An arginine stands among the leucines of one target helix, offering a charge at the edge of a largely hydrophobic site. The target is the insertion element IS1415 transposase from Serinicoccus hydrothermalis, or possibly one domain of it, and the binder is a 64-residue minibinder.

Target sequence: MGVEDKRSRVDEPHVGALNDLARSLRVRDGGVERFVPWFDPDSGGVAAQDLVLMETPGPRTVAVGDLGFSSEDNADPTAAALREARAGAGLARTAYLRCNVVPWPLVDIAGHRRPPLVADLDDARPALQELLSLLPDLELVVAVGAPRSRGSCGCSPQDRRVCPASPGSSGCRTRPRATRGGARRRGRG

Starting binder: MPRIAVYRRRKSGKLPEEPKQYLDEKIRKFIDELARRYGFEVVELKRINDRFVRLLIRLFNSLY

Predicted starting complex, target first:
Amino acid sequence: MGVEDKRSRVDEPHVGALNDLARSLRVRDGGVERFVPWFDPDSGGVAAQDLVLMETPGPRTVAVGDLGFSSEDNADPTAAALREARAGAGLARTAYLRCNVVPWPLVDIAGHRRPPLVADLDDARPALQELLSLLPDLELVVAVGAPRSRGSCGCSPQDRRVCPASPGSSGCRTRPRATRGGARRRGRG
Amino acid sequence: MPRIAVYRRRKSGKLPEEPKQYLDEKIRKFIDELARRYGFEVVELKRINDRFVRLLIRLFNSLY
């Protein structure tokens, strides 16, 4: 029942089209790869009647790379709460699907997790449109906001914010392919 | 605090009141637009009788 077992099942029929979508989202315009977690083979997949949308992948999920899933089995407190709510309600795992409004992590120039901007939502729109087309039985969507610190962006005077040398390019950072050491902690509130 | 909004497949064509939801405004507007396009309507949190959603709200609130 480990994560390697899930990894071997990402192409099973109930999640195959969903994980084809996840794969397609990992390649950005310009060929830069980004992290997108797998859809959970233990979920309801395309048969789901309930969809739980979180905002963005959490840093612990990003840190595990290719073994990262959108799953109640993840080792973070948010996943544990989702599992408890589902089990406490008597809802089968096959009745629901979990994912993110923005399927990829969002970080500021300091590398800290940031909330979505309008542009990020515009970038994610085609992915969510395709997701909804893959869920013909969907009846209920529950959108869950991420916890927020009182600070605006996490840019404290102590955090050195470094702009790229190319002032005309995006203020967003290019993420290295060897990702996990820079995992962003959601608990920094 | 976690913020939650709930959208249910429209069954009757009735127009919902816009309930107060605890979601970031940019994200709420984005999901509202998609939900309406795909035939979903916003559900008032105080009228939700879904046990899963109620437990989610309670447990997520206990994290913060």
């Amino acid at each position: 029942m480990g994560v390697e077992d899930k990894r071997s099942r990402v192409d099973e029929p109930h999640v195959g089209a969903l994980n084809d979508l996840a794969r397609s989202l990992r390649v950005r315009d310009g060929g830069v790869e980004r992290f997108v977690p797998w859809f959970d083979p233990d979920s309801g997949g395309v048969a789901a009647q309930d969809l739980v949308l979180m905002e963005t992948p959490g840093p612990r999920t990003v840190a595990v790379g290719d073994l990262g899933f959108s799953s109640e089995d993840n080792a973070d407190p948010t996943a544990a709460a989702l599992r408890e709510a589902r089990a406490g309600a008597g809802l089968a795992r096959t009745a629901y699907l979990r994912c993110n409004v923005v399927p990829w992590p969002l970080v500021d120039i300091a590398g800290h997790r940031r909330p979505p901007l309008v542009a990020d939502l515009d970038d994610a729109r085609p992915a969510l449109q395709e997701l909804l087309s893959l869920l013909p039985d969907l009846e209920l969507v529950v959108a869950v906001g991420a916890p927020r610190s009182r600070g605006s962006c996490g840019c404290s005077p102590q955090d050195r914010r470094v702009c790229p040398a190319s002032p005309g390019s995006s203020g967003c950072r290019t993420r290295p392919r060897a990702t996990r050491g820079g995992a962003r902690r959601r608990g920094r509130g | 605090m976690p913020r939650i909004a709930v959208y249910r497949r429209r069954k009757s064509g009735k127009l919902p009141e816009e309930p107060k939801q605890y979601l970031d405004e940019k994200i709420r507007k984005f999901i509202d637009e998609l939900a309406r396009r795909y035939g979903f309507e916003v559900v008032e949190l105080k009228r939700i009788n879904d046990r899963f959603v109620r437990l989610l709200i309670r447990l997520f609130n206990s994290l913060y």

That arginine, the target's R125, pairs with the binder's E33. The binder lays its first strand along the target's strand at L140 to V144, with its two helices against the flanking surfaces. Every structure here is computed, and every verdict on binding is inferred from those structures, never measured. Each candidate makes substitutions in the binder and is compared with the parent sequence, the best design so far.

## Candidate 1

Q: Binder Y7 pairs its backbone with target V141, and R37 grazes target Q129. In the second helix, L59 rests on target A81, E84 and A85, and L63 on P77 and T78. Briefly: Y7->W, R37->S, L59->K and L63->Y, and predicted binding?

A: They impair it. The model cannot place this binder reliably, so its new contacts are unknown. Bulkier rings or a charge on a nonpolar face may fit poorly, but no single substitution can be blamed.

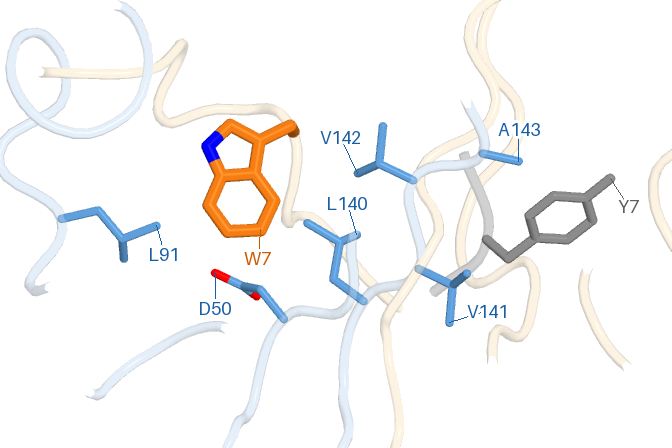
Y7->W near target L140 and V141, overlaid on the parent's pose, with the old side chain gray, the new one orange and target residues blue. These views use one predicted model apiece and draw its polar contacts as dashes; some don't hold up in repeat predictions, and the text doesn't count them.

## Candidate 2

Q: Binder R9 hydrogen-bonds to the backbone of target L138 and E139, while F40 covers those residues and V141. R37 and L59 sit as before. How do R9->K, R37->N, F40->H and L59->A rate for predicted binding?

A: Harmful, most likely. No dependable placement emerges. Lysine lacks arginine's spread of hydrogen-bond donors, and histidine and alanine offer less hydrophobic cover, any of which could matter.

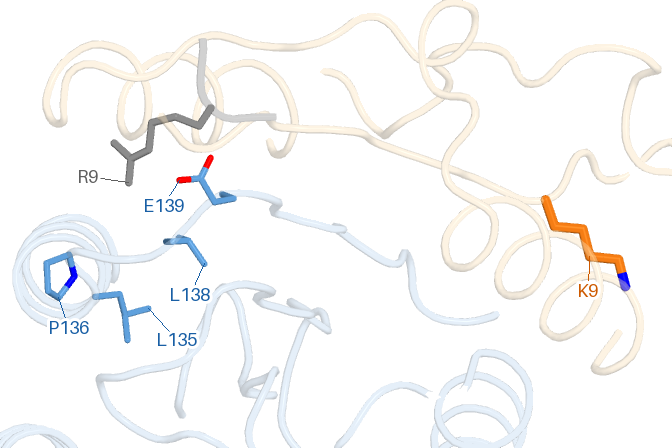
R9->K beside target L138 and E139, overlaid on the parent's pose.

## Candidate 3

Q: Binder P19 is a loop residue with no lasting target contact, while Y38, in the first helix, lies against target Q129 and L132. Is predicted binding tighter or looser after P19->R and Y38->S?

A: Looser. The binding geometry becomes uncertain. Serine is probably too small to cover target L132, though losing the proline could also slacken the loop.

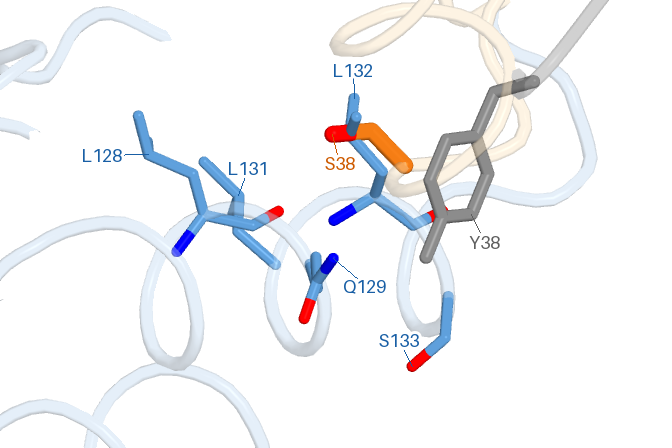
Y38->S near target Q129 and L132, overlaid on the parent's pose.

## Candidate 4

Q: Binder I31, in the first helix, just brushes target V101 and A143, and I57, in the second, keeps no regular contact. Do I31->V and I57->E damage the modelled interface?

A: No, they likely benefit binding, and both are carried forward. V31 lightly meets target L53, V101 and A143, E57 stays free, and binder I4 gains target V142. These small shifts explain little, though glutamate may suit an exposed position better than isoleucine.

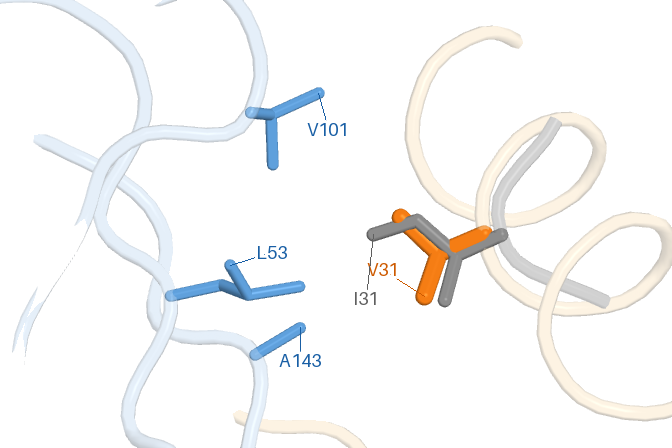
I31->V among target L53, V101 and A143.

## Candidate 5

Q: Binder R37 sits near the like charge of target R125. F52, in the second helix, fills a hydrophobic patch of target V52, L82, A85, R86, A89 and L91. Suppose R37->Y and F52->I were present: is this predicted to be a poorer binder?

A: Yes, a much poorer one, with no trustworthy pose. Removing a repulsion would ordinarily help, so suspicion falls on isoleucine underfilling the patch, although the effects are not separated.

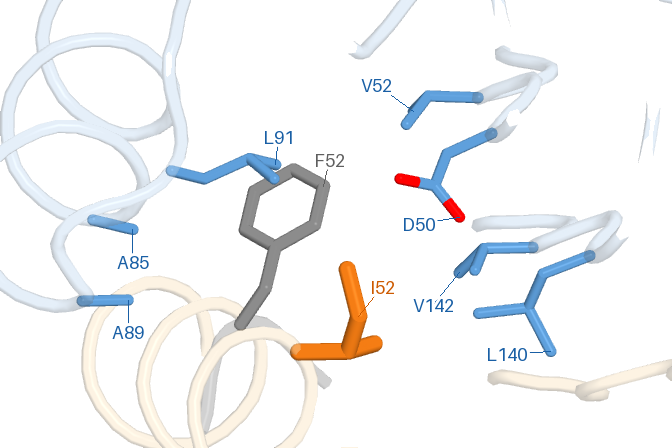
F52->I near target V52, A85 and L91.

## Candidate 6

Q: Binder I48, in a loop, skims target L140, and F52 fills the same patch. Briefly: I48->V with F52->I, and predicted binding?

A: They impair it greatly, and again the model cannot settle on a placement. The shared F52->I strengthens the inference that this parent depends on the ring's bulk.

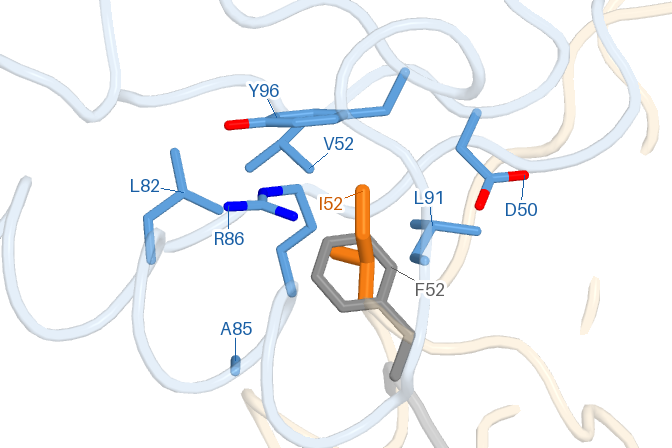
F52->I near target V52, L82 and L91, overlaid on the parent's pose.

## Candidate 7

Q: Binder L15 is a loop residue off the interface. L55 lies over target A85, G88 and A89, a helical turn from F52. How do L15->K, F52->I and L55->F rate for predicted binding?

A: Very harmful, most likely. The pose is too uncertain to read contacts from. In this background, a ring at binder position 55 does not appear to make up for the one removed at 52.

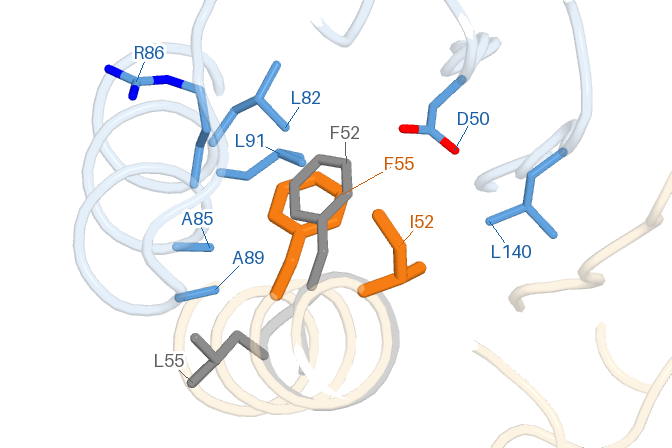
F52->I and L55->F near target L82, A85 and L91.

## Candidate 8

Q: Binder Y22 and R47 lie in loops and V42 in the second strand, none in sustained contact with the target. Is predicted binding tighter or looser after Y22->N, V42->P and R47->E?

A: Tighter, and all three join the parent sequence. The new residues also stay clear of the target. Binder V31 settles against target A143, while L23 leaves target V144. The contacts do not explain the gain, which may come from the binder's own shape or charge.

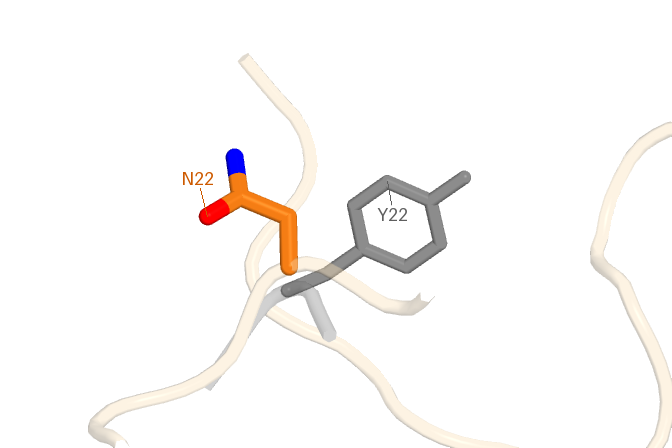
Y22->N, with no target residue close enough to draw.

## Candidate 9

Q: Binder A5 pairs its backbone with target A143, and F30 nestles among target V101, L121, R125 and L128. Y38 covers target L132 and hydrogen-bonds to the Q129 backbone, while F60 meets target M54, T78, A81, L82 and V144. Do A5->L, F30->W, Y38->V and F60->L damage the modelled interface?

A: Yes, binding likely suffers greatly, and the pose shifts. L5 keeps the backbone pairing. W30 hydrogen-bonds to target D122 but loses V101 and L128, suggesting it is too large for the recess. V38 retains only target L132, and L60 only A81 and V144. The blame may be shared.

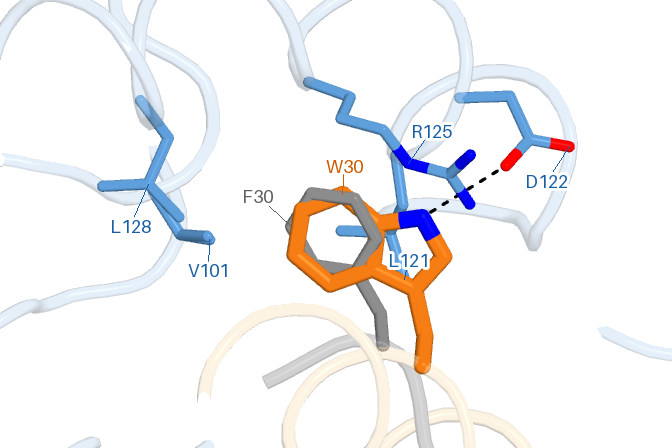
F30->W among target L121, D122, R125 and L128.

## Candidate 10

Q: Binder L15 and Q21 lie off the interface, binder D50 grazes target L140, and L55 still covers target A85, G88 and A89. Suppose L15->K, Q21->S, D50->E and L55->F were present: is this predicted to be a poorer binder?

A: No, a better one, and all four are kept. K15, S21 and E50 make no stable contact. F55 reaches target V52, L82, A85, R86 and L91, while binder F52 gives up V52 and L82 and gains target L140, as does I48. Two rings probably fill this hydrophobic surface more completely, though L55->F is not tested alone.

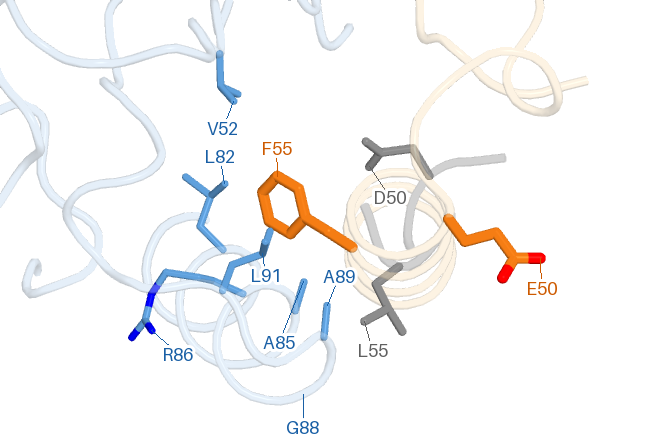
L55->F and D50->E, with target V52, L82, A85 and L91.

## Candidate 11

Q: Binder N22 is free, V31 touches target A143, I48 touches target L140, and F55 occupies the hydrophobic patch. Briefly: N22->Y, V31->I, I48->V and F55->L, and predicted binding?

A: They impair it. Y22 stays free, I31 meets target V101, and V48 loses L140. L55 retreats to target A85, G88 and A89, and binder F52 returns to target V52 and L82. Undoing the two-ring arrangement is a plausible cause.

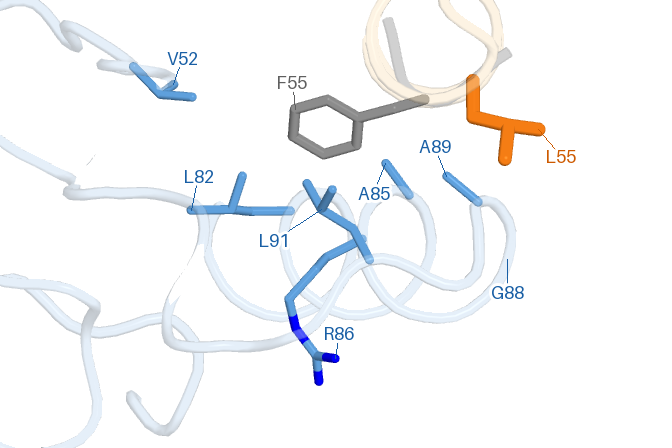
F55->L near target L82, A85 and A89.

## Candidate 12

Q: Binder R9 now forms a salt bridge with target E139 besides its hydrogen bonds. R37 brushes target Q129, R51 lies along target A89 and L91, and L59 meets target A81 and L82. How do R9->I, R37->P, R51->H and L59->I rate for predicted binding?

A: Very harmful, most likely. I9 keeps the backbone pairing but loses the salt bridge and the bond to target L138. H51 trades its packing for a hydrogen bond to the target's A89 backbone, and I59 keeps only L82. P37 touches nothing and may distort the first helix, compounding those losses.

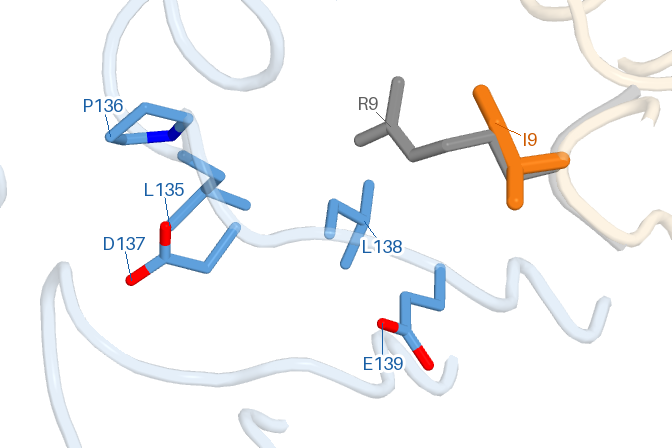
R9->I beside target L138 and E139.

## Candidate 13

Q: Binder I4 skims target V142 and A143, and I27 rests on target E55 and P116. E33 pairs with target R125, and R51 lies along A89 and L91. Is predicted binding tighter or looser after I4->L, I27->E, E33->L and R51->I?

A: Much looser. L4 presses against target V142, but I51 keeps only L91, and L33 touches R125 without a salt bridge. E27 loses its contacts, perhaps repelled by target E55. Both charge changes are reasonable suspects.

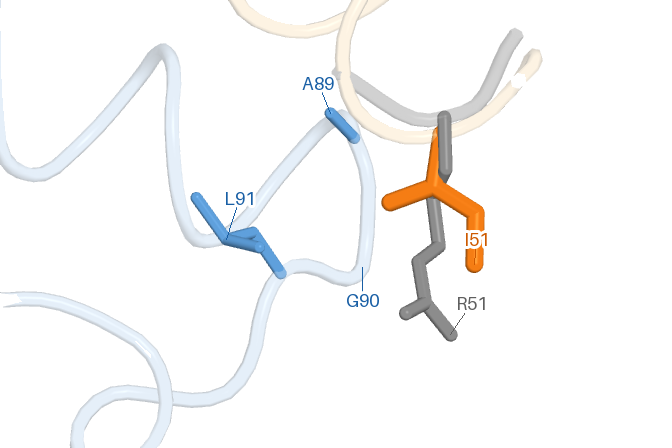
R51->I near target A89, G90 and L91.

## Candidate 14

Q: Binder E25, in the first helix, is off the interface. I48 touches target L140, and F52 now meets target D50, L91 and L140. Do E25->P, I48->V and F52->I damage the modelled interface?

A: No, binding likely holds about level, and the parent sequence stays. P25 is free, V48 grazes target L140, and I52 keeps L91 and L140. With F55 in the patch, position 52 seems to need less bulk. Candidate 7 also combined I52 and F55, however, so the rest of the sequence probably matters too.

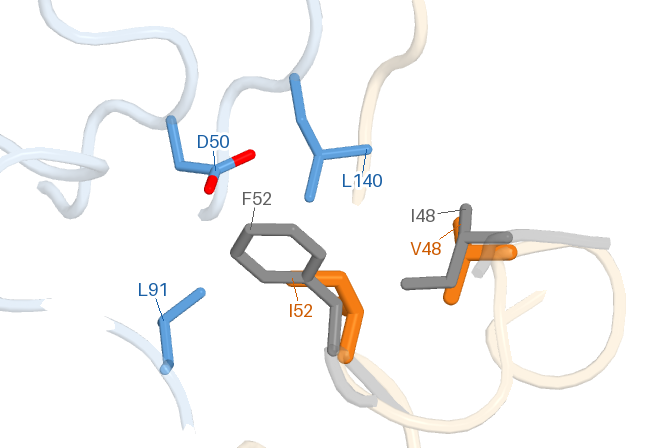
F52->I and I48->V near target D50, L91 and L140.

## Candidate 15

Q: Binder V31 touches target A143, while K20, in a loop, and F60 have no persistent contact in this parent. Suppose K20->P, V31->I and F60->L were present: is this predicted to be a poorer binder?

A: No, about as good as before, so the parent is retained. I31 adds target V101, binder Y7 loses its packing against target V141, and P20 and L60 remain free. Position 31 appears to accept either branched side chain.

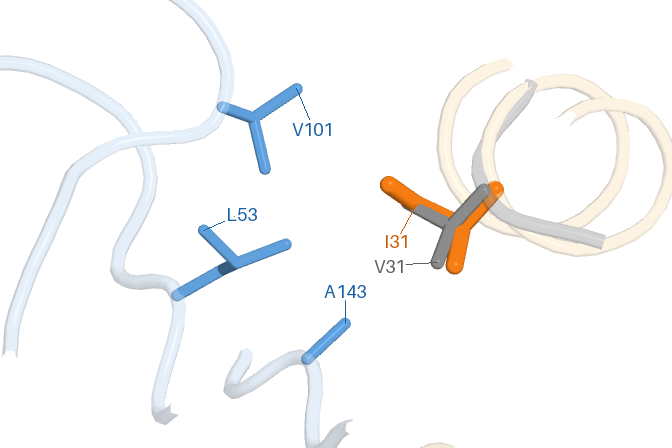
V31->I among target L53, V101 and A143.

## What the target wants

The best design is candidate 10, predicted to bind far better than the start. It carries L15->K, Q21->S, Y22->N, I31->V, V42->P, R47->E, D50->E, L55->F and I57->E.

Final binder: MPRIAVYRRRKSGKKPEEPKSNLDEKIRKFVDELARRYGFEPVELKEINERFVRFLERLFNSLY

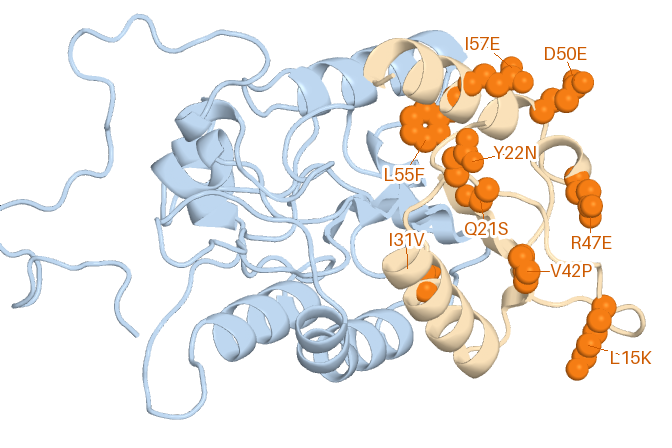
The final complex, with the target pale blue, the binder pale orange and side chains that differ from the start as orange spheres.

The predictions favor a binder strand whose R3, A5, Y7 and R9 pair with the target's backbone at G145, A143, V141 and E139. Arginine suits position 9, where it also engages the E139 charge, and F40 supplies hydrophobic cover alongside.

In the binder's first helix, they favor nonpolar I27 against target P116, phenylalanine at 30 between target L121 and L128, and an acid at 33 facing target R125. L34 and Y38 cover target Q129 and L132.

In the second helix, they favor an aromatic ring in the patch around target V52, L82 and L91, best supplied by F55 with a hydrophobic neighbor at 52. Binder R51, L59 and L63 line the adjoining target surface.

The changes to avoid, all seen only in combination, are shrinking binder Y38, enlarging F30, replacing R9, E33 or L59, putting an acid at 27 or a proline at 37, and trimming F52 while it is the patch's main occupant.